# Side-chain swaps in a nanobody against ribosomal protein L18e

The target is the archaeal 50S ribosomal protein L18e.

Target sequence: MVKGPEDIRTIEAIKTLTAGKTAQKSKMFGLLAKTLKAPRRARPSINLDKISRFSQPKSVVVIAGKVLGAGKLSHPVDIVALTFSEQATKKIEDAGGAARDFKWLVKNGSKGVILLK

Starting nanobody, numbered sequentially along the chain: DVQLVESGGGLVNPGGSLRLSCAASGRTSRIYASGWFRQAPGKEREFVVAIDRDGSTLDAVSLEGRFTISRDNAKNTVYLQINSLRPEDTAVYYCASRVNRNPNGLALSSNYDYWGQGTLVTVSS

A model of the two together, with the target as the first chain:
């Protein structure tokens, strides 16, 4: 078992998704939880320019990993991820979107939500 | 200048699996991204999955990870693996390609330049 602040954040995210899987009968939240149980190097680290290329205004985009701040985000996006760099959070907010956690995702549901890998 | 031909559709039982193919021909070096969409009877065309030139993928979360896109560059072919098939997956499945370097919206059908004719998948009991 890996321990530390990032590990605690990961454990809490897995618990949140597992509870959401049961409460909403969604296999998708279970699959996300499984992805987060994988070794850290197997999780995606995705920069904002890629998120911008795959999304459209007011999209909800899920990354089962880390969001990095390189590049530009050209429109508002709600981004759900395990962690965000400080630069990423600032650029997301400047573009009119929001950095979200997995608790928010469970409340939002999966309709119209896209998973970027 | 790009032609897309889907194949692999057919009649399958619930719980089964199916692999669709999309063979590209013509000026395929221009393809920036490829995607799969589907249209059930009486419904609007719905985004399923996409893949960009770098191999990154975009999935519709509501489809619960049952749909996987892959690509064979040597064959200029994109695949859609469909698992745990359900009656509601019955639809015509379309392959699409984007040659436009527009930086936005791989989940939007209006952002794709070339489309195949579609292949029918029917899931019955």
């Amino acid at each position: 078992m890996v321990k530390g602040p990032e590990d605690i954040r990961t454990i809490e995210a897995i618990k949140t998704l597992t509870a959401g899987k049961t409460a909403q009968k969604s296999k998708m939240f279970g699959l996300l939880a499984k992805t987060l149980k994988a070794p850290r190097r197997a999780r995606p680290s995705i920069n904002l320019d890629k998120i911008s290329r795959f999304s459209q205004p007011k999209s909800v985009v899920v990354i089962a990993g880390k969001v990095l701040g390189a590049g530009k985000l050209s429109h508002p996006v709600d981004i759900v991820a395990l962690t965000f760099s400080e630069q990423a959070t600032k650029k997301i907010e400047d573009a009119g979107g929001a950095a979200r956690d997995f608790k928010w995702l469970v409340k939002n549901g999966s309709k119209g939500v896209i998973l970027l890998k | 200048d790009v032609q897309l031909v889907e194949s692999g559709g057919g009649l399958v039982n619930p719980g089964g699996s199916l692999r669709l193919s999309c063979a590209a021909s013509g000026r395929t070096s221009r393809i920036y991204a490829s995607g799969w969409f589907r249209q059930a009877p009486g419904k609007e065309r719905e985004f399923v999955v996409a893949i960009d030139r770098d191999g990154s993928t975009l999935d519709a979360v509501s489809l619960e990870g049952r749909f996987t896109i892959s690509r064979d560059n040597a064959k200029n072919t994109v695949y859609l693996q469909i698992n745990s098939l359900r009656p509601e997956d019955t639809a015509v499945y379309y392959c699409a390609s984007r040659v436009n370097r527009n930086p936005n919206g791989l989940a939007l059908s209006s952002n794709y330049d070339y489309w195949g004719q579609g292949t029918l998948v029917t899931v019955s009991s």

All structures and outcomes here are computed, so each verdict reflects a prediction rather than a measured affinity.

(1) Ala107His changes a binder CDR3 residue that only grazes target Phe54, Gln56 and Ile114. In comparison to the starting design, this variant shows a large predicted loss of affinity. No reliable pose emerges, perhaps because the imidazole ring needs more room than the site offers.

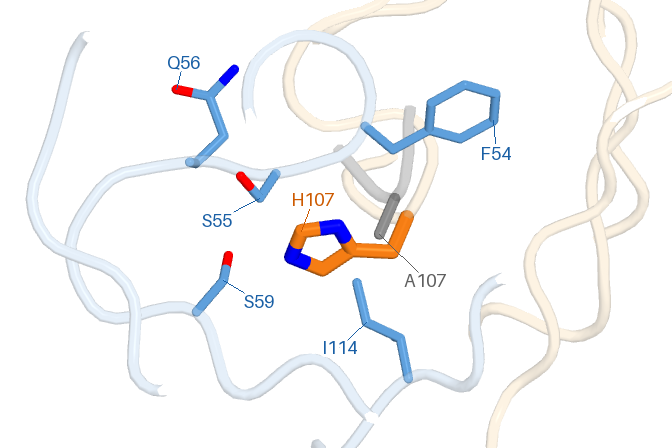
Ala107His near target Phe54, Gln56 and Ile114, with the old side chain gray, the new one orange and target residues blue. Dashes in these pictures mark polar contacts in a single prediction; the description keeps to bonds found in a majority of the models.

(2) Asn104Gln lengthens a CDR3 amide that lightly touches target Arg53 and Ser55. Relative to the starting design, the swap makes the modelled interaction neither stronger nor weaker, and it is not kept. Gln104 brushes the same residues and target Pro57. Binder Asp52 loses its salt bridge to target Arg53, which suggests that this pairing contributes little.

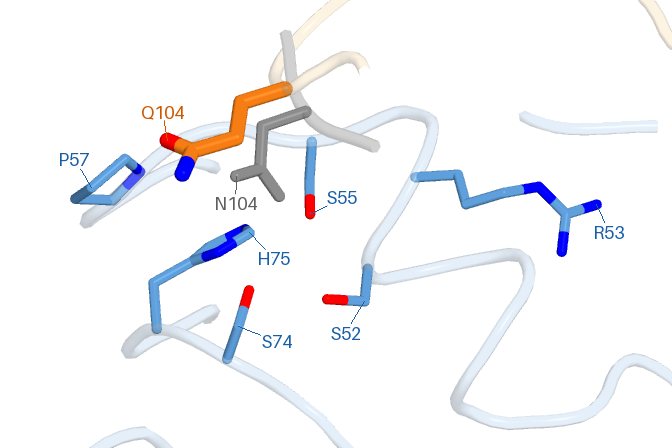
Asn104Gln near target Arg53, Ser55 and Pro57.

(3) Leu58Met replaces a CDR2 leucine that rests against target Phe54, Ile114 and Leu116. The swap sharply lowers predicted affinity. The binder can no longer be placed with confidence. Methionine is also hydrophobic, so this patch may depend on the branched shape of leucine.

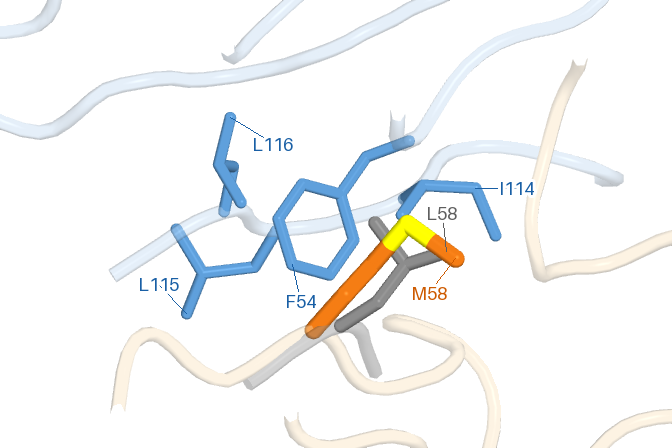
Leu58Met near target Phe54, Ile114 and Leu116.

(4) Pro103Ala removes a CDR3 proline in marginal contact with target Ser52 and Arg53. Taken alone, the variant is expected to bind far more tightly than the starting design, and it is carried forward as the best design so far. Ala103 makes no lasting contact, but its neighbour Asn104 now packs against target Ser52. The benefit is probably indirect: without the proline ring restricting its backbone, the loop may settle better onto the target.

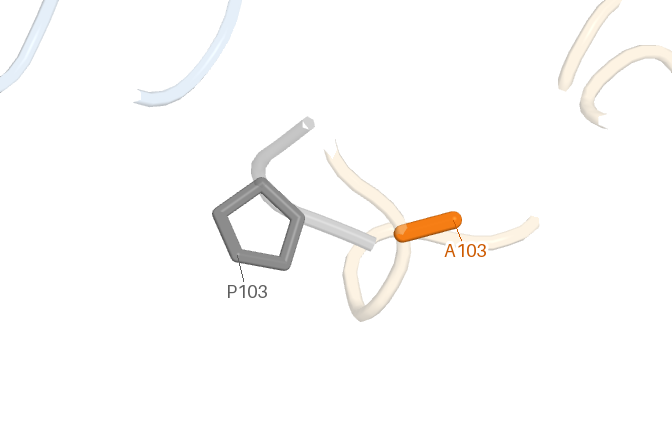
Pro103Ala, with the old binder laid onto the new pose and no target residue close enough to draw.

(5) Gly105Lys adds a long, positive side chain to a CDR3 residue that forms backbone hydrogen bonds with target Arg53 and Ser55. Compared with the best design so far, this binder shows a large loss of computed affinity. Lys105 lies against target Ser55 and Gln56 but keeps only the bond to Arg53. Binder Asn104 leaves target Ser52, Ser74 and His75 for Arg53, suggesting that the loop is displaced.

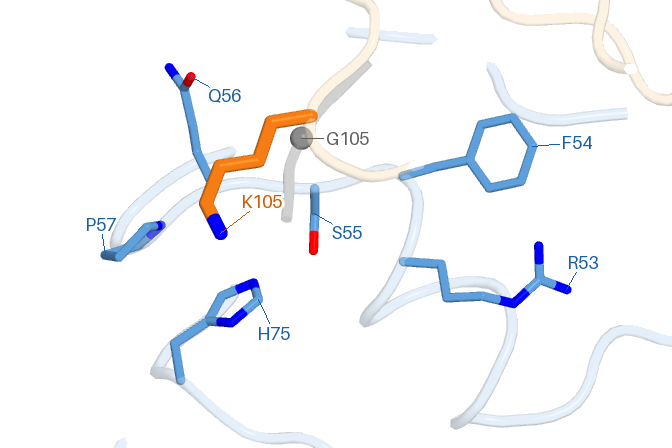
Gly105Lys near target Arg53, Ser55 and Gln56.

(6) Asp52Gln puts a longer, neutral amide in place of a CDR2 aspartate that sits against target Phe54. Relative to the best design so far, the predicted interaction is much weaker. No dependable pose is found. Either the added length or the loss of negative charge near target Lys50 and Arg53 could be responsible.

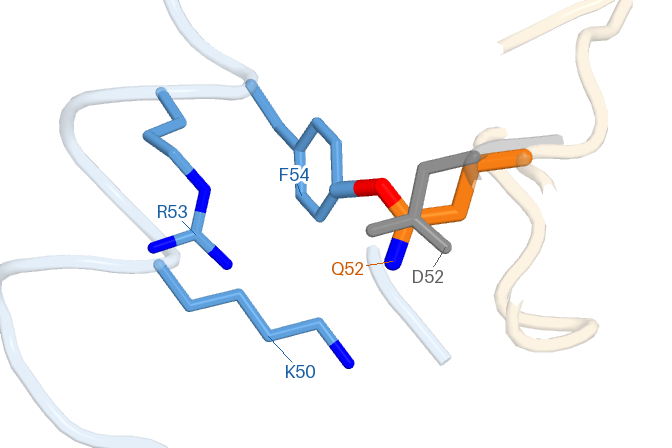
Asp52Gln near target Lys50, Arg53 and Phe54.

(7) Asp52Glu lengthens the same residue beside target Phe54 while keeping its charge. The swap lowers predicted affinity. Glu52 retains the Phe54 contact and forms a salt bridge with target Arg53, while binder Asp54 gains one with target Lys50. These gains do not explain the decline. Together, the two swaps suggest that a short side chain fits best and that negative charge softens the cost of a longer one.

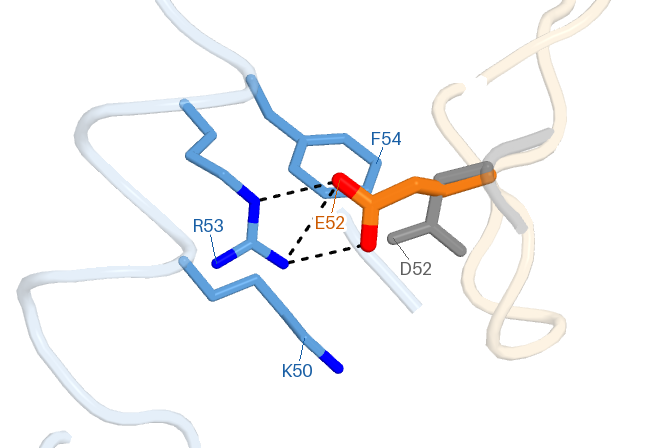
Asp52Glu near target Lys50, Arg53 and Phe54.

(8) Asn104Trp replaces the CDR3 asparagine that now packs against target Ser52 and His75 and hydrogen-bonds to Ser74. On its own, this variant is expected to bind less tightly than the best design so far. The indole spreads over target Arg53, Gln56, Pro57 and His75, which apparently does not make up for losing the Ser52 contact and the Ser74 bond.

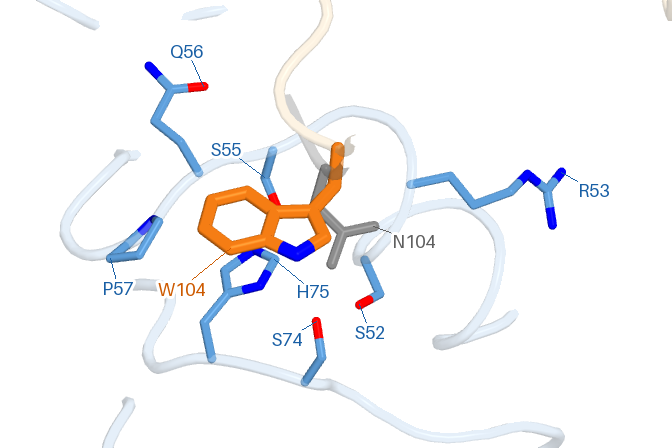
Asn104Trp near target Ser52, Pro57, Ser74 and His75.

(9) Leu106Trp enlarges a CDR3 residue that holds target Phe54 through both packing and a backbone hydrogen bond. In comparison to the best design so far, this binder shows a loss of modelled affinity. Trp106 keeps both interactions, leans on target Arg53 and hydrogen-bonds to its backbone. However, binder Ser56 loses its packing with target Phe54, as does binder Asn104 with target Ser52, so the bulky ring may unsettle the surrounding fit.

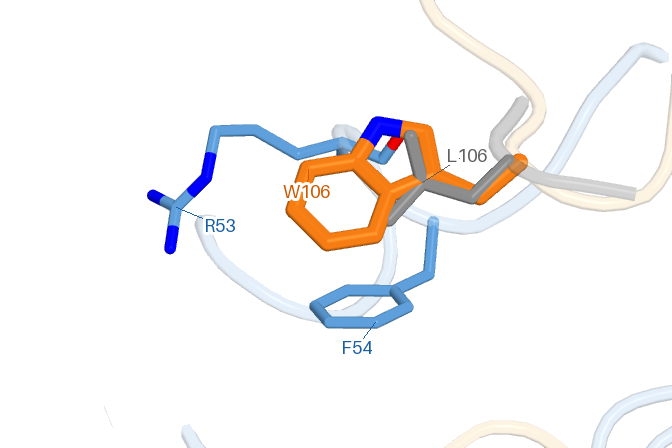
Leu106Trp near target Arg53 and Phe54.

(10) Asp59Asn neutralises a CDR2 residue that has a salt bridge to target Lys117 and a backbone hydrogen bond to target Leu115. The swap makes the computed interaction weaker than in the best design so far. The backbone bond survives, but the salt bridge disappears, along with the packing of binder Asn104 on target Ser52. Since the two side chains are nearly the same size, the missing charge is the likely cause.

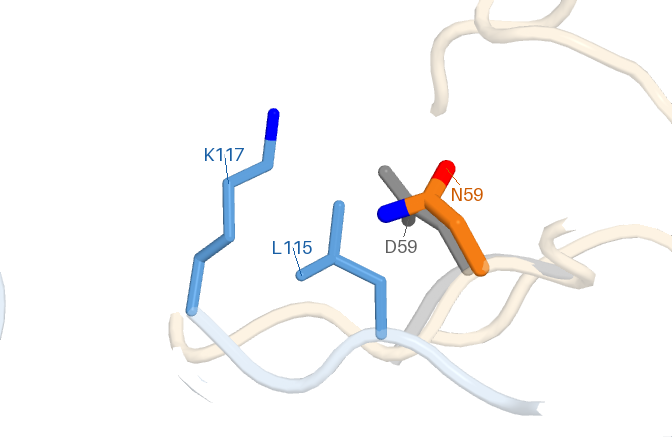
Asp59Asn near target Leu115 and Lys117.

(11) Ser56Lys replaces a small CDR2 residue that hydrogen-bonds to target Lys50 and touches target Phe54. This greatly lowers predicted affinity. The complex has no convincing pose, plausibly because a hydroxyl suited to Lys50 gives way to a long cation that would repel it.

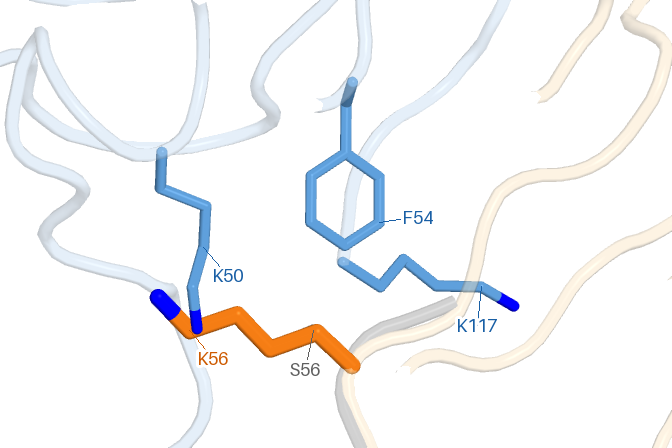
Ser56Lys, laid onto the earlier design's pose, near target Lys50, Phe54 and Lys117.

(12) Ser56Arg places a guanidinium group at that same site, where serine meets target Lys50 and Phe54. Taken alone, the variant is predicted to bind far less tightly than the best design so far. Its placement is again uncertain. Both results suggest that long, positive side chains are unwelcome here, though they do not separate size from charge.

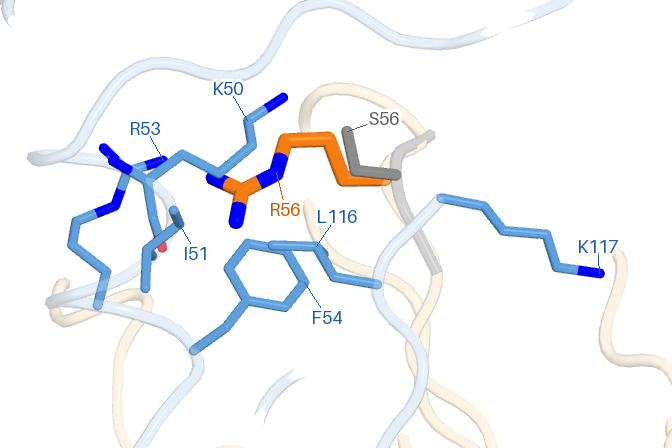
Ser56Arg, laid onto the earlier design's pose, near target Lys50, Arg53, Phe54 and Lys117.

(13) Gly105Ala adds a methyl group to the glycine whose backbone pairs with target Arg53 and Ser55. Against the best design so far, this binder shows a large drop in expected affinity. Ala105 touches target Gln56 but loses the Ser55 bond, and binder Asn104 detaches from target Ser52, Ser74 and His75. Lysine causes the same losses, so the loop probably needs the minimal size or backbone freedom of glycine.

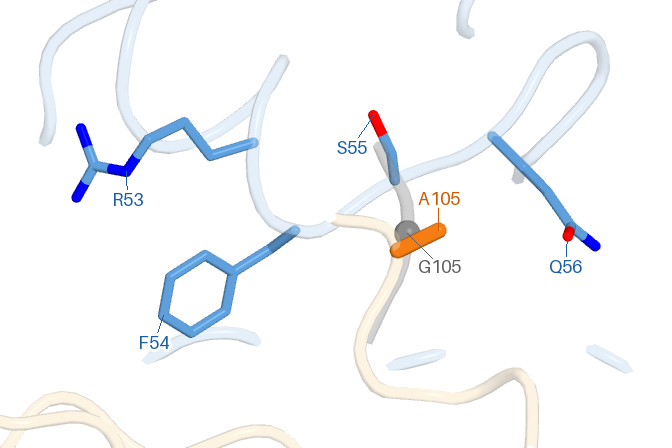
Gly105Ala near target Arg53, Ser55 and Gln56.

(14) Leu58Phe introduces an aromatic ring where leucine meets target Phe54, Ile114 and Leu116. Relative to the best design so far, it makes the modelled interaction far weaker. No trustworthy pose results, possibly because a broad, rigid ring cannot fit the space that leucine fills.

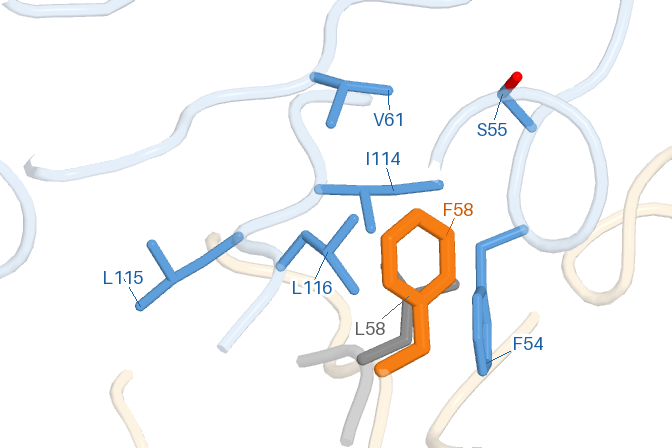
Leu58Phe near target Phe54, Ile114 and Leu116.

(15) Leu106Val shortens the CDR3 leucine that lies against target Phe54 and bonds to its backbone. The swap steeply lowers computed affinity. Val106 keeps both interactions, so the contacts do not account for the result. A shorter side chain may simply cover less of the target's ring.

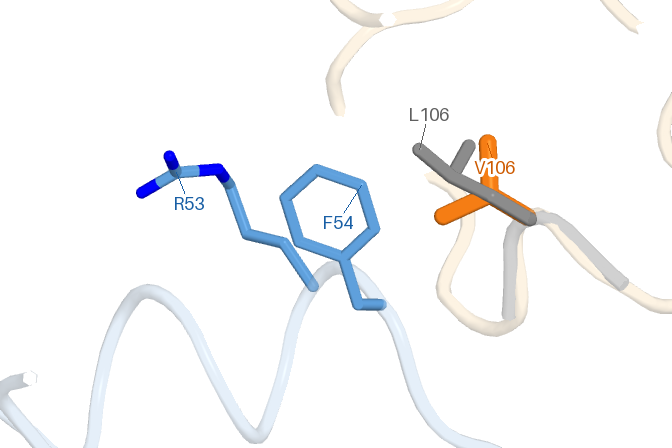
Leu106Val near target Arg53 and Phe54.

(16) Leu58Tyr puts a phenol ring at the CDR2 position that contacts target Phe54, Ile114 and Leu116. By itself, this variant is expected to bind much less tightly than the best design so far. As with phenylalanine, the binder cannot be placed reliably, which points to the ring more than to the hydroxyl.

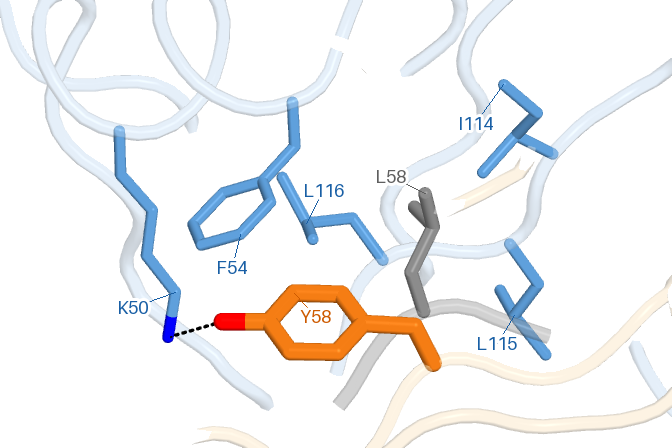
Leu58Tyr near target Lys50, Phe54, Ile114 and Leu116.

(17) Leu58Val trims the same leucine, which spans target Phe54, Ile114 and Leu116. Compared with the best design so far, this binder shows a large predicted loss of affinity. Val58 still touches Phe54 and Ile114 but no longer reaches Leu116, and binder Asn104 loses its packing with target Ser52. Valine appears too short to cover the whole patch.

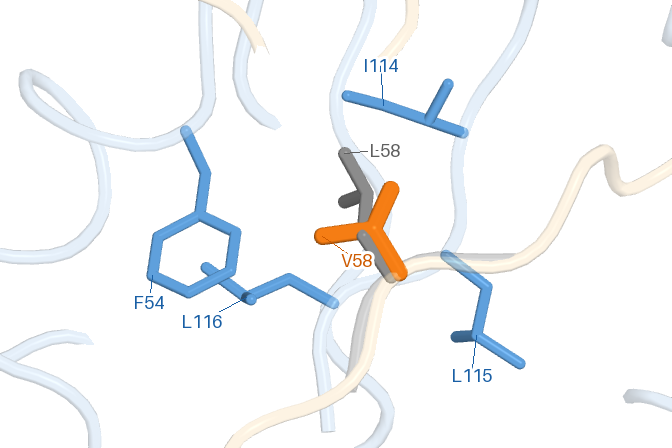
Leu58Val near target Phe54, Ile114 and Leu116.

(18) Leu106Phe substitutes a phenyl ring at the CDR3 position that packs against target Phe54 and pairs with its backbone. Relative to the best design so far, the swap makes the predicted interaction stronger, and it is kept. Phe106 preserves both Phe54 interactions and adds packing against target Arg53. Tryptophan also reaches Arg53, but phenylalanine does so without costing contacts elsewhere, which may explain the difference.

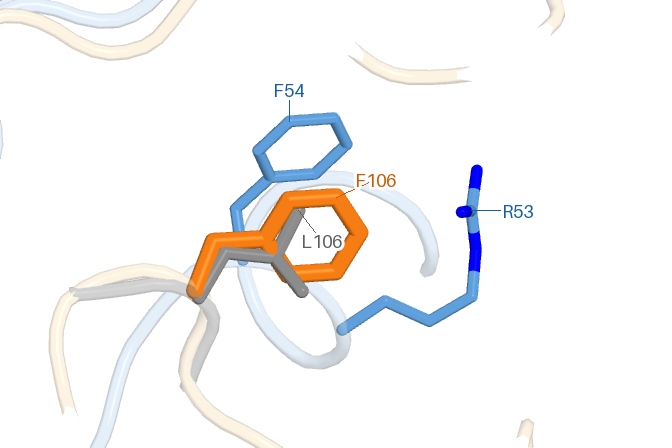
Leu106Phe near target Arg53 and Phe54.

The best design overall carries Pro103Ala/Leu106Phe. Its interface is modelled with confidence, and it is predicted to bind far more strongly than the starting nanobody.

Final sequence: DVQLVESGGGLVNPGGSLRLSCAASGRTSRIYASGWFRQAPGKEREFVVAIDRDGSTLDAVSLEGRFTISRDNAKNTVYLQINSLRPEDTAVYYCASRVNRNANGFALSSNYDYWGQGTLVTVSS

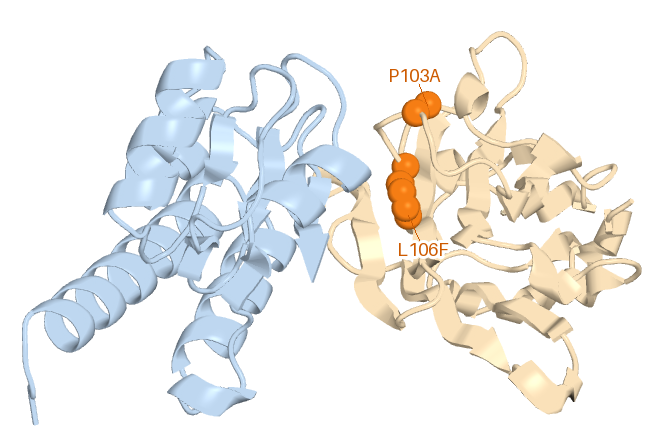
The final complex, with the target pale blue, the binder pale orange and the Pro103Ala/Leu106Phe side chains as orange spheres.

The predictions favor a binder that surrounds target Phe54 from both CDR2 and CDR3. In CDR2, they call for leucine at position 58 to span target Phe54, Ile114 and Leu116, since shorter, unbranched and aromatic replacements all fare much worse. Around it they prefer short polar or acidic residues: Asp52 beside target Phe54, Ser56 bonded to target Lys50, and Asp59 paired with target Lys117. Binder Thr57, Asp59 and Val61 also form backbone hydrogen bonds along the end of the target chain, although positions 57 and 61 are not varied.

In CDR3, the predictions favor alanine over proline at 103, an amide over tryptophan at 104, and glycine at 105. Position 106 does best with phenylalanine, which outperforms leucine, whereas valine and tryptophan fall below it. The other changes to avoid are lengthening position 52, placing long cations at 56, removing the charge at 59 and introducing histidine at 107. An added contact appears useful only when the surrounding fit is preserved.